# Minibinder design against an SCP2 domain-containing protein

The target is an SCP2 domain-containing protein from Chloroflexota.

Target sequence: MATREELREALADYVKRGQANERVRRTLKNWNCVMHLQAEDVPGASFTMTITDGELGEIQDGLVGDAADLIIRGNSEDLANIFWGDENPASNYMQGAIKVQGSQDDVMRLDAMAMFIFLDR

Starting binder sequence: MESLAELYERFTEIAKKLLEEAGEDFEFDPEKFTKDDVLDILEEIIEAVSGDSFEYLIELFSIAYDLYKYFNS

Here is the predicted structure of the unmutated complex.
Amino acid sequence: MATREELREALADYVKRGQANERVRRTLKNWNCVMHLQAEDVPGASFTMTITDGELGEIQDGLVGDAADLIIRGNSEDLANIFWGDENPASNYMQGAIKVQGSQDDVMRLDAMAMFIFLDR
Amino acid sequence: MESLAELYERFTEIAKKLLEEAGEDFEFDPEKFTKDDVLDILEEIIEAVSGDSFEYLIELFSIAYDLYKYFNS
């Protein structure tokens, strides 16, 4: 189990790397998405990640807005490991450990962004 | 853990199918396969392919992660 603060640190680092990544900006420049992230095992461990025209915003505490384009749910440890790049995100949601709700286009772009961030380290 | 040769074969097989469906004929050089090649291919696929091939794309991203782990091992 990861703490709320440990998960937030993983997300903040992921976002910082995404903000600096030229492939994210170039390839996803037409992508606008509000993402809600929810650790089901830790009360209050919910976050919002937003991308606007390929630019990731700062991680926000809680579920900001009335709705999201992507909803990502899982336990805190799996989520933190995924955003650190320590677990395969595609393998996790194929096995049902991480639940992702949203359009196929948004899920595809989420996966692409993760690969750009992890591979361009 | 799969070898680089096994990962390369699986990755390029799917990438070639996706690019050919988008009307592109793309050749891969197995002796010059680097993580920059993975990134370039993923960028090309995202720009060329819609969500119609979602299952192939998810498998491709899974292999890309395994390549990432290989290159950083």

All structures and binding effects described here are computed predictions, not measurements.

## Trial 1

What happens when the starting binder, the first reference, changes Asp36 to Glu?

The prediction is about level, so the reference stays. Asp36, in the binder's second helix, lies near the target's like-charged Asp120. Glu avoids that neighbour but only grazes target Arg23, with no evident benefit.

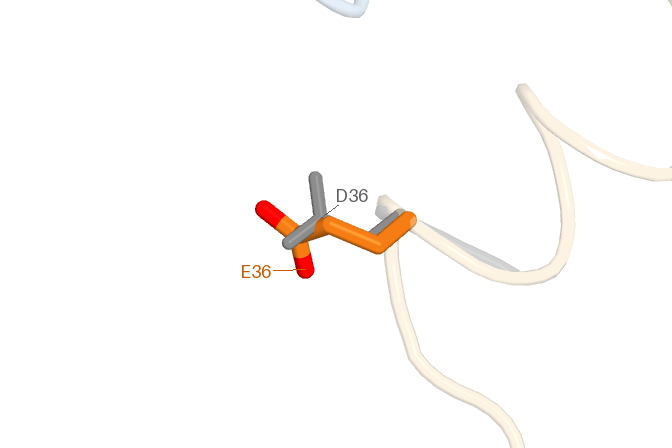
Asp36 to Glu, with the old side chain gray and the new orange; target residues, blue in close-ups, are too distant to appear here. Throughout, dashed lines are the polar contacts of just the one model drawn; the text goes by what most predictions agree on, which may be fewer bonds.

## Trial 2

How does the binder respond to Tyr65 to His, in its third helix?

Predicted binding holds steady, and the change is not kept. His retains hydrogen bonds to the target backbone at Gly85 and Glu87 but loses Asp86 and Phe118. Binder Lys69 picks up the Asp86 backbone, which may compensate for the smaller ring.

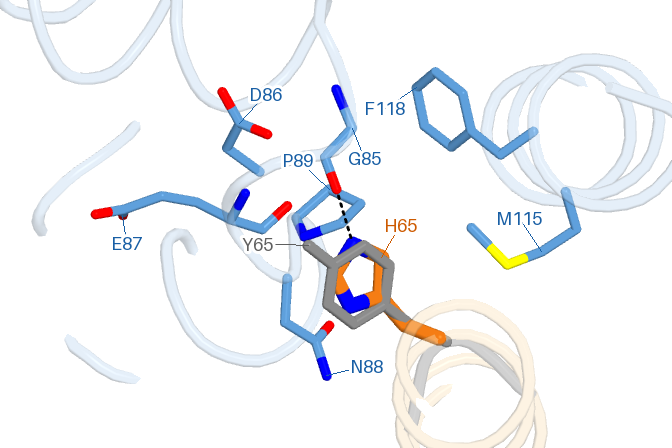
Tyr65 to His beside target residues Gly85 through Pro89, Met115 and Phe118.

## Trial 3

What does Ile58 to Met do in the same helix?

It brings a predicted gain and becomes the reference. Ile rests against target Met94, while Met also reaches Tyr93 and Asp111. A longer, flexible side chain probably fills this space better than a branched one.

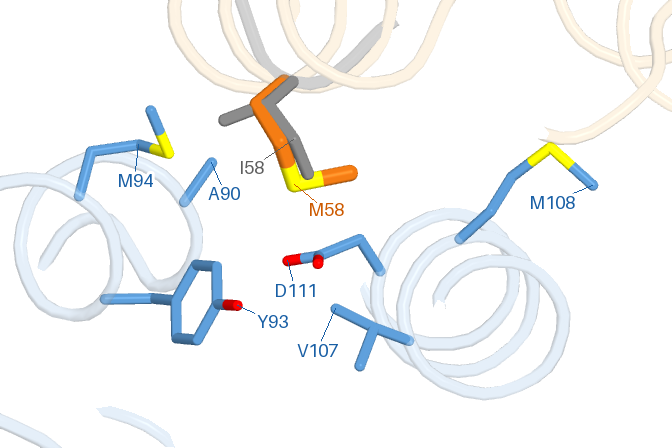
Ile58 to Met among target residues including Tyr93, Met94 and Asp111.

## Trial 4

Farther along that helix, what follows from Tyr68 to Met?

The modelled interaction gets much weaker, so Tyr stays. Its ring lies against target Phe118 and Leu119, whereas Met keeps only Leu119. Nearby packing shifts too, with binder Ala64 losing target Met115. This patch seems to need a broad aromatic surface.

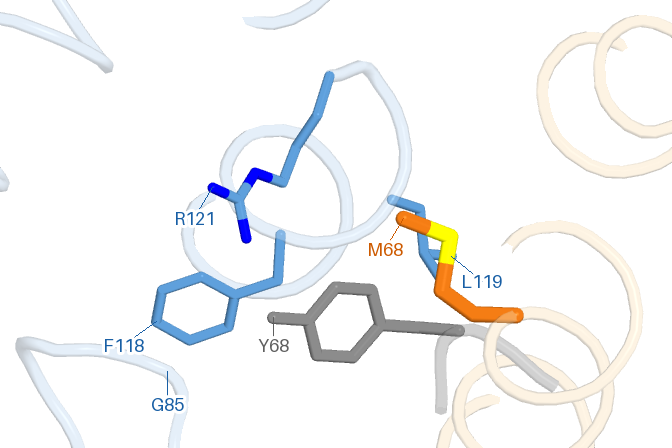
Tyr68 to Met with target Gly85, Phe118, Leu119 and Arg121.

## Trial 5

How does Glu43 to Gln, in the binder's second helix, fare?

It comes out behind in the prediction and is dropped. Gln preserves the hydrogen bond to target Thr27 but, being neutral, loses the salt bridges to Arg23 and Arg26. Removing a negative charge beside these arginines is the likely cost.

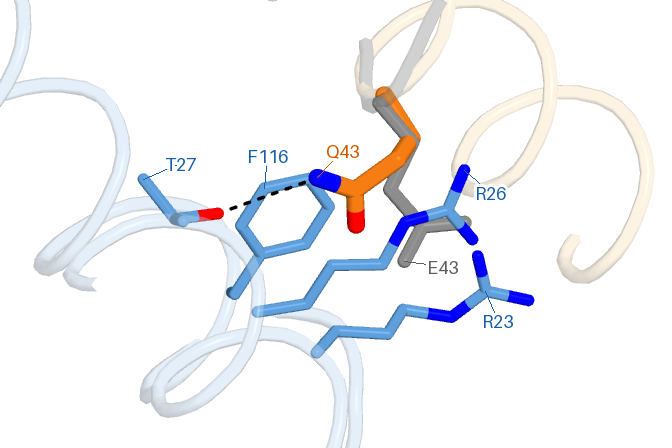
Glu43 to Gln with target Arg23, Arg26, Thr27 and Phe116.

## Trial 6

What if the binder combines Val38 to Leu, Glu43 to Met and Ser62 to Tyr?

The predicted effect is neutral, and none is kept. Leu38 makes no lasting contact. Met43 lies against target Arg23 and Arg26 without salt bridges, while Tyr62 trades hydrogen bonds with target Asn88 for contact with Ala90 and Gln95. Binder Glu47 now pairs with target Arg26, possibly offsetting the lost charge, though the individual effects cannot be separated.

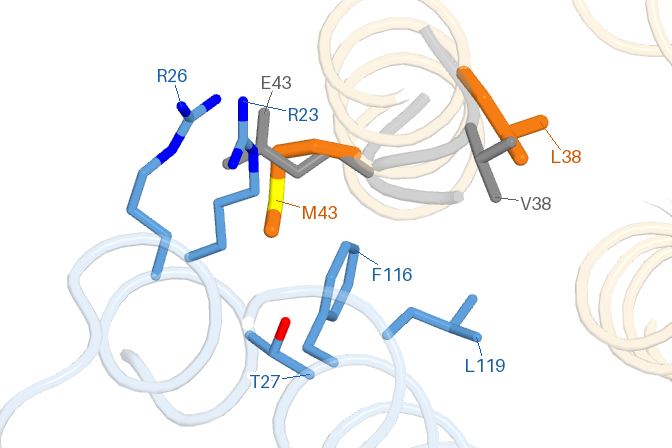
Glu43 to Met and Val38 to Leu with target Arg23, Arg26, Thr27, Phe116 and Leu119.

## Trial 7

What comes of Phe61 to Leu, in the binder's third helix?

Expected affinity is about unchanged, and Phe remains. Leu still meets target Asp111 and Ala112, exchanging Met108 for Met115. Hydrophobic bulk appears sufficient here, even without a ring.

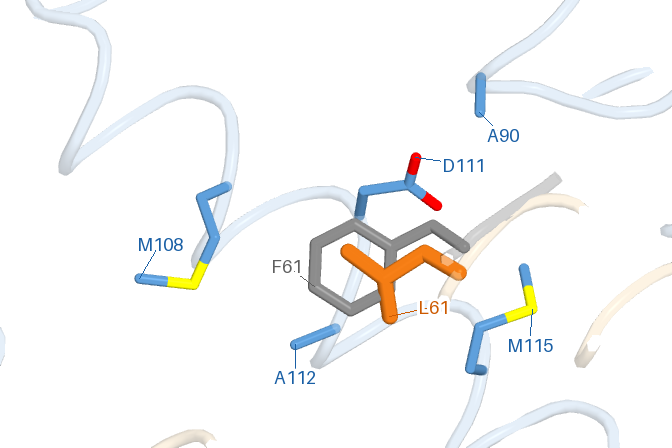
Phe61 to Leu near target Met108, Asp111, Ala112 and Met115.

## Trial 8

How do Lys35 to Glu, Asp36 to Asn and Met58 to Leu affect the binder together?

They give a predicted loss and are discarded. Glu35 largely gives up Lys's contact with target Leu119, and Leu58 no longer reaches target Asp111, although Asn36 gains a hydrogen bond to target Arg23. Reduced packing may be responsible, but no single change can be blamed.

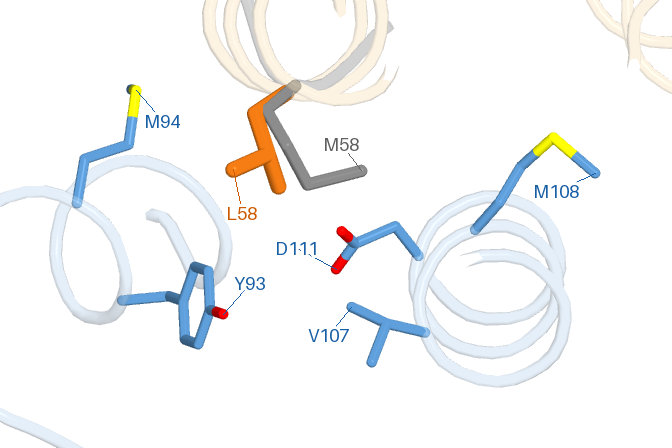
Met58 to Leu near target Tyr93, Met94 and Asp111.

## Trial 9

What is the effect of Ile46 to Val, in the binder's second helix?

The change is expected to enhance affinity and joins the reference. Ile touches target Thr27, Met108 and Ala112, while Val keeps only Thr27. Elsewhere, binder Asp36 gains a salt bridge to target Arg23. The smaller residue may let the helix settle better, but its own contacts do not explain the gain.

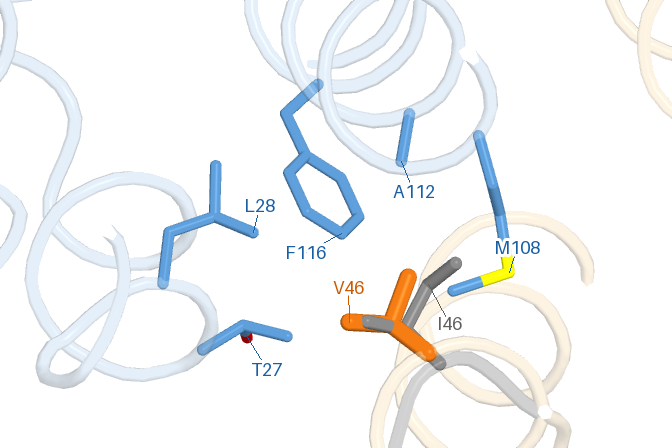
Ile46 to Val near target Thr27, Met108 and Ala112.

## Trial 10

Where does Tyr68 to Lys leave the binder?

It falls far behind in the prediction, and Tyr is retained. In this reference, Tyr hydrogen-bonds to the target's Gly85 backbone and covers Phe118 and Leu119. Lys keeps only Phe118, suggesting that a slender, charged chain cannot replace the ring on this hydrophobic patch.

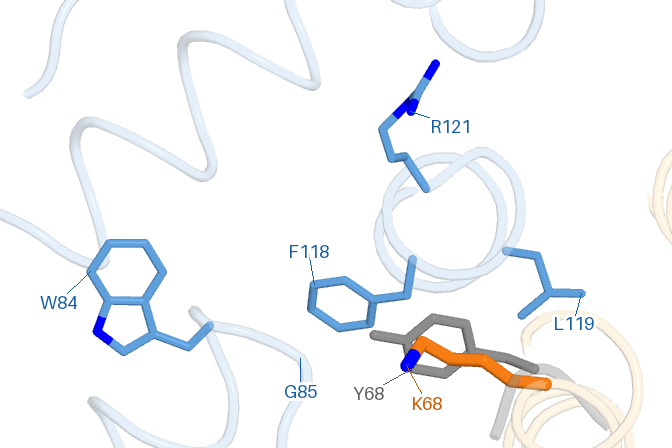
Tyr68 to Lys near target Gly85, Phe118 and Leu119.

## Trial 11

Near the binder's C-terminus, what does Phe71 to Ile do?

Its predicted effect is negative, so Phe stays. Phe reaches target Leu119, whereas Ile finds no consistent partner, and binder Lys35 loses that leucine too. The larger ring probably helps seat this end of the interface.

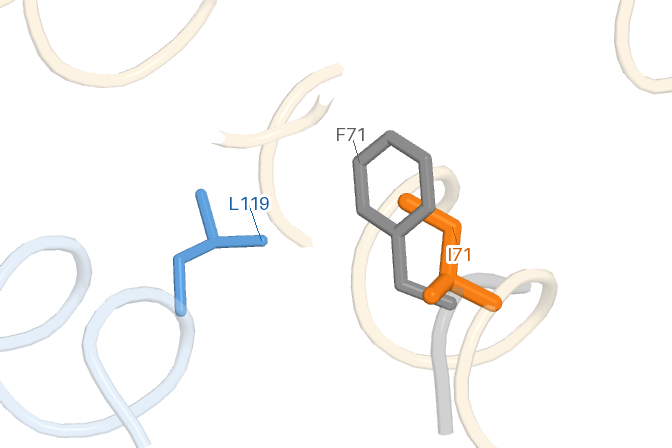
Phe71 to Ile with target Leu119.

## Trial 12

What results from Leu39 to Ala, Glu47 to Lys and Tyr68 to Lys in one binder?

A large predicted loss rules the set out. Leu39 contacts target Arg23, Phe116, Leu119 and Asp120, of which Ala keeps only Arg23. Lys47 merely brushes target Thr27. Lys68 bonds to the target's Phe118 backbone but loses Gly85 and Leu119. Given trial 10, Tyr68 to Lys could account for the loss alone.

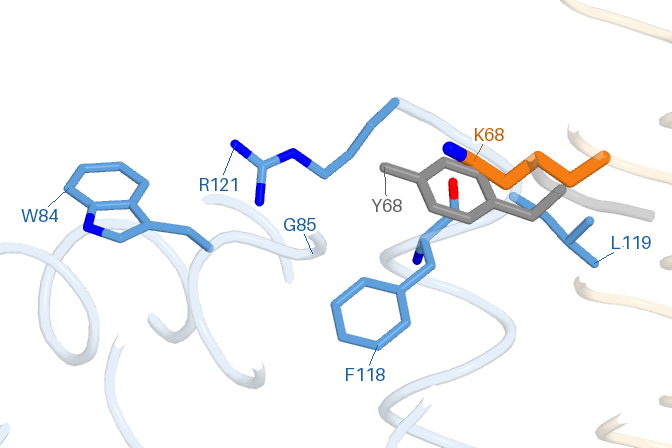
Tyr68 to Lys with target Trp84, Gly85, Phe118, Leu119 and Arg121.

## Trial 13

How does Glu55 to Trp, in the binder's third helix, turn out?

The modelled interaction weakens, and the change is dropped. Glu has no regular target partner, while Trp lies against target Tyr93 and Met94. However, binder Gly51 loses its hydrogen bond to target Asp105, and binder Leu57 leaves target Met108. The added bulk may disturb the neighbouring fit.

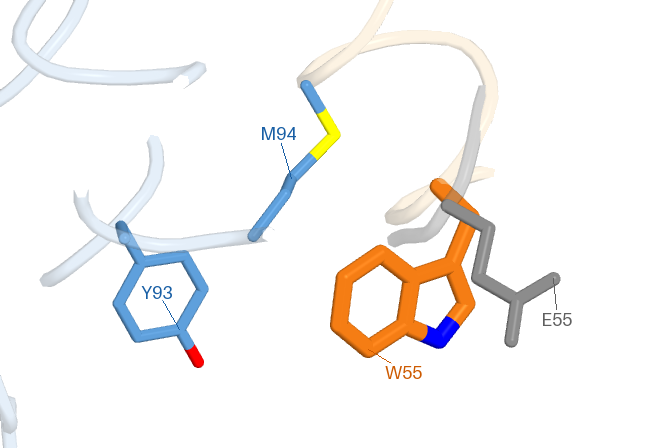
Glu55 to Trp with target Tyr93 and Met94.

## Trial 14

In the binder's loops, what do Glu27 to Lys, Ser50 to Pro and Gly51 to Ile do together?

The prediction hardly moves, so the reference stands. Neither Lys27 nor Pro50 holds a target contact. Ile51 replaces glycine's backbone hydrogen bond to target Asp105 with packing against Gln104, Asp105 and Met108. The changes may each matter little, or they may cancel out.

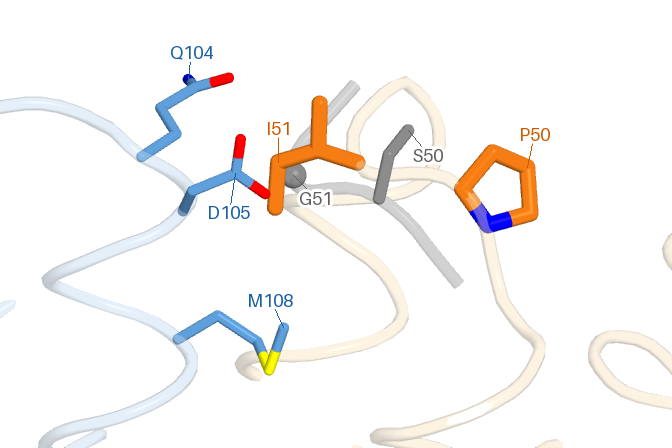
Gly51 to Ile and Ser50 to Pro with target Gln104, Asp105 and Met108.

## Trial 15

How does the binder fare with Asp36 to Asn, Glu43 to Met and Tyr65 to Asn?

The set is expected to reduce affinity sharply and is rejected. Asn36 and Met43 forfeit salt bridges to the target's arginines. Asn65 touches only target Asn88, losing Tyr's backbone bonds to Gly85, Asp86 and Glu87 and most of its packing. Both losses plausibly contribute, in unknown shares.

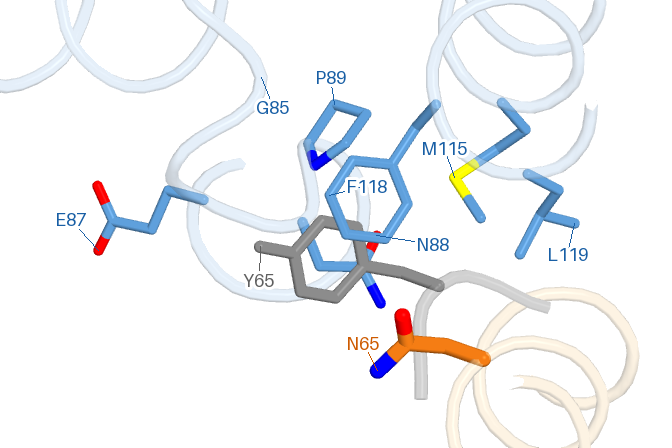
Tyr65 to Asn near target Gly85, Glu87, Asn88, Pro89 and Met115.

## Trial 16

What does Asp36 to Glu do now that the binder carries Val46?

Again there is no clear predicted difference, and Asp stays. Both acids pair with target Arg23 while sitting near Asp120, so the balance of attraction and repulsion is probably similar.

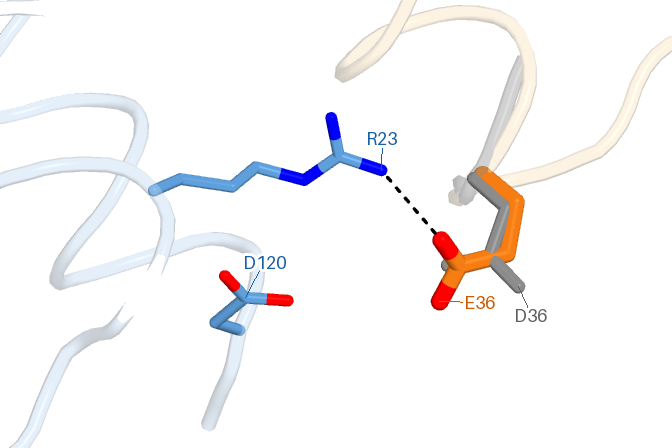
Asp36 to Glu with target Arg23 and Asp120.

## Trial 17

What happens to the binder with Val46 to His?

The predicted effect is strongly negative, so Val remains. His reaches beyond target Thr27 to Leu28, Arg109 and Ala112, but binder Lys35, Asp36 and Gly51 each lose an interaction. Since Val also outperforms Ile, this site seems to favor a small side chain, and a polar ring may wedge the partners out of alignment.

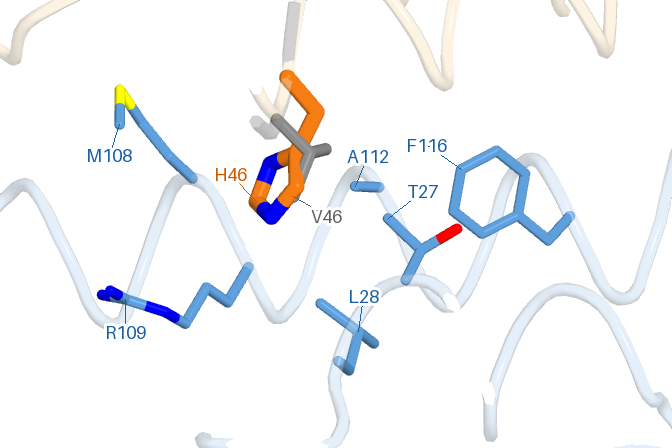
Val46 to His near target Thr27, Leu28, Arg109 and Ala112.

## Trial 18

What if the binder takes Leu39 to Ala, Glu47 to Lys and Gly51 to Ile?

This design comes out ahead in the prediction and becomes the reference. Ala39 keeps target Arg23 and Leu119 but releases Phe116 and Asp120, while Lys47 only skims target Thr27. Ile51 again trades a hydrogen bond for packing against target Gln104, Asp105 and Met108, and binder Val46 and Met58 also gain Met108. Each change appeared earlier in a set with no predicted gain, so context evidently matters, and none earns sole credit.

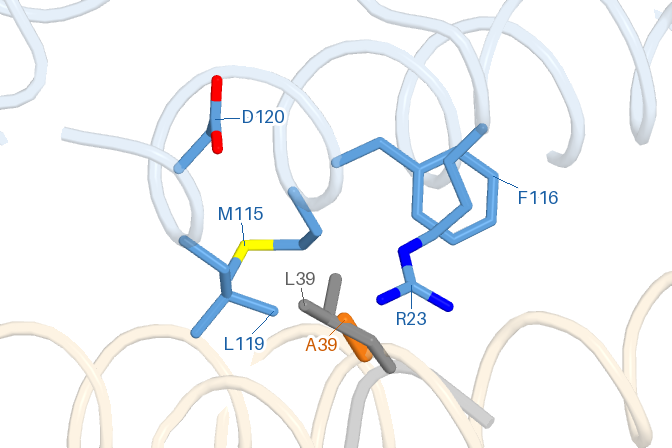
Leu39 to Ala near target Arg23, Phe116, Leu119 and Asp120.

## What the predictions favor

The best design comes from trial 18 and is far ahead of the start in the prediction. It carries Leu39 to Ala, Ile46 to Val, Glu47 to Lys, Gly51 to Ile and Ile58 to Met.

Final binder sequence: MESLAELYERFTEIAKKLLEEAGEDFEFDPEKFTKDDVADILEEIVKAVSIDSFEYLMELFSIAYDLYKYFNS

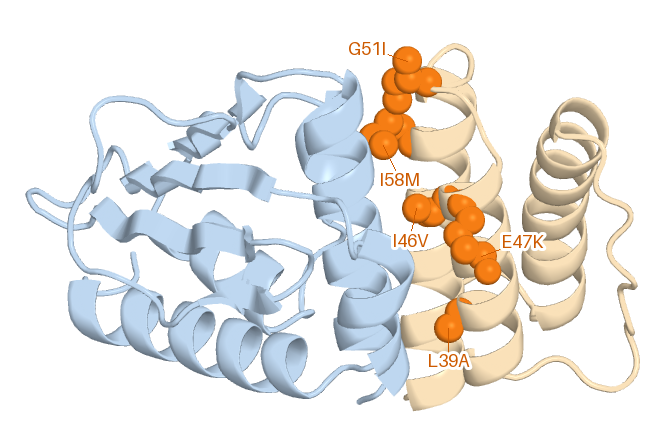
The final complex, with the target pale blue, the binder pale orange and side chains that differ from the start as orange spheres.

In the binder's third helix, the predictions favor aromatic Tyr68 against target Phe118 and Leu119, supported by binder Phe71. Binder position 65 suits a hydrogen-bonding ring, Tyr or His, facing the target's Gly85 to Asn88 loop. Flexible Met is favored at binder position 58, while 61 accepts either Phe or Leu.

In the second helix, they favor small, hydrophobic Val46 and a negative charge, supplied by Glu43, beside target Arg23 and Arg26. Binder Ala39, Lys47 and the loop residue Ile51 are supported only as a group.

The predictions argue against removing the ring at binder position 68 or 71, adding bulk at 46 or 55, or neutralizing 43 without compensation. A side chain that adds contacts can still lower predicted affinity when the surrounding interface loses its fit.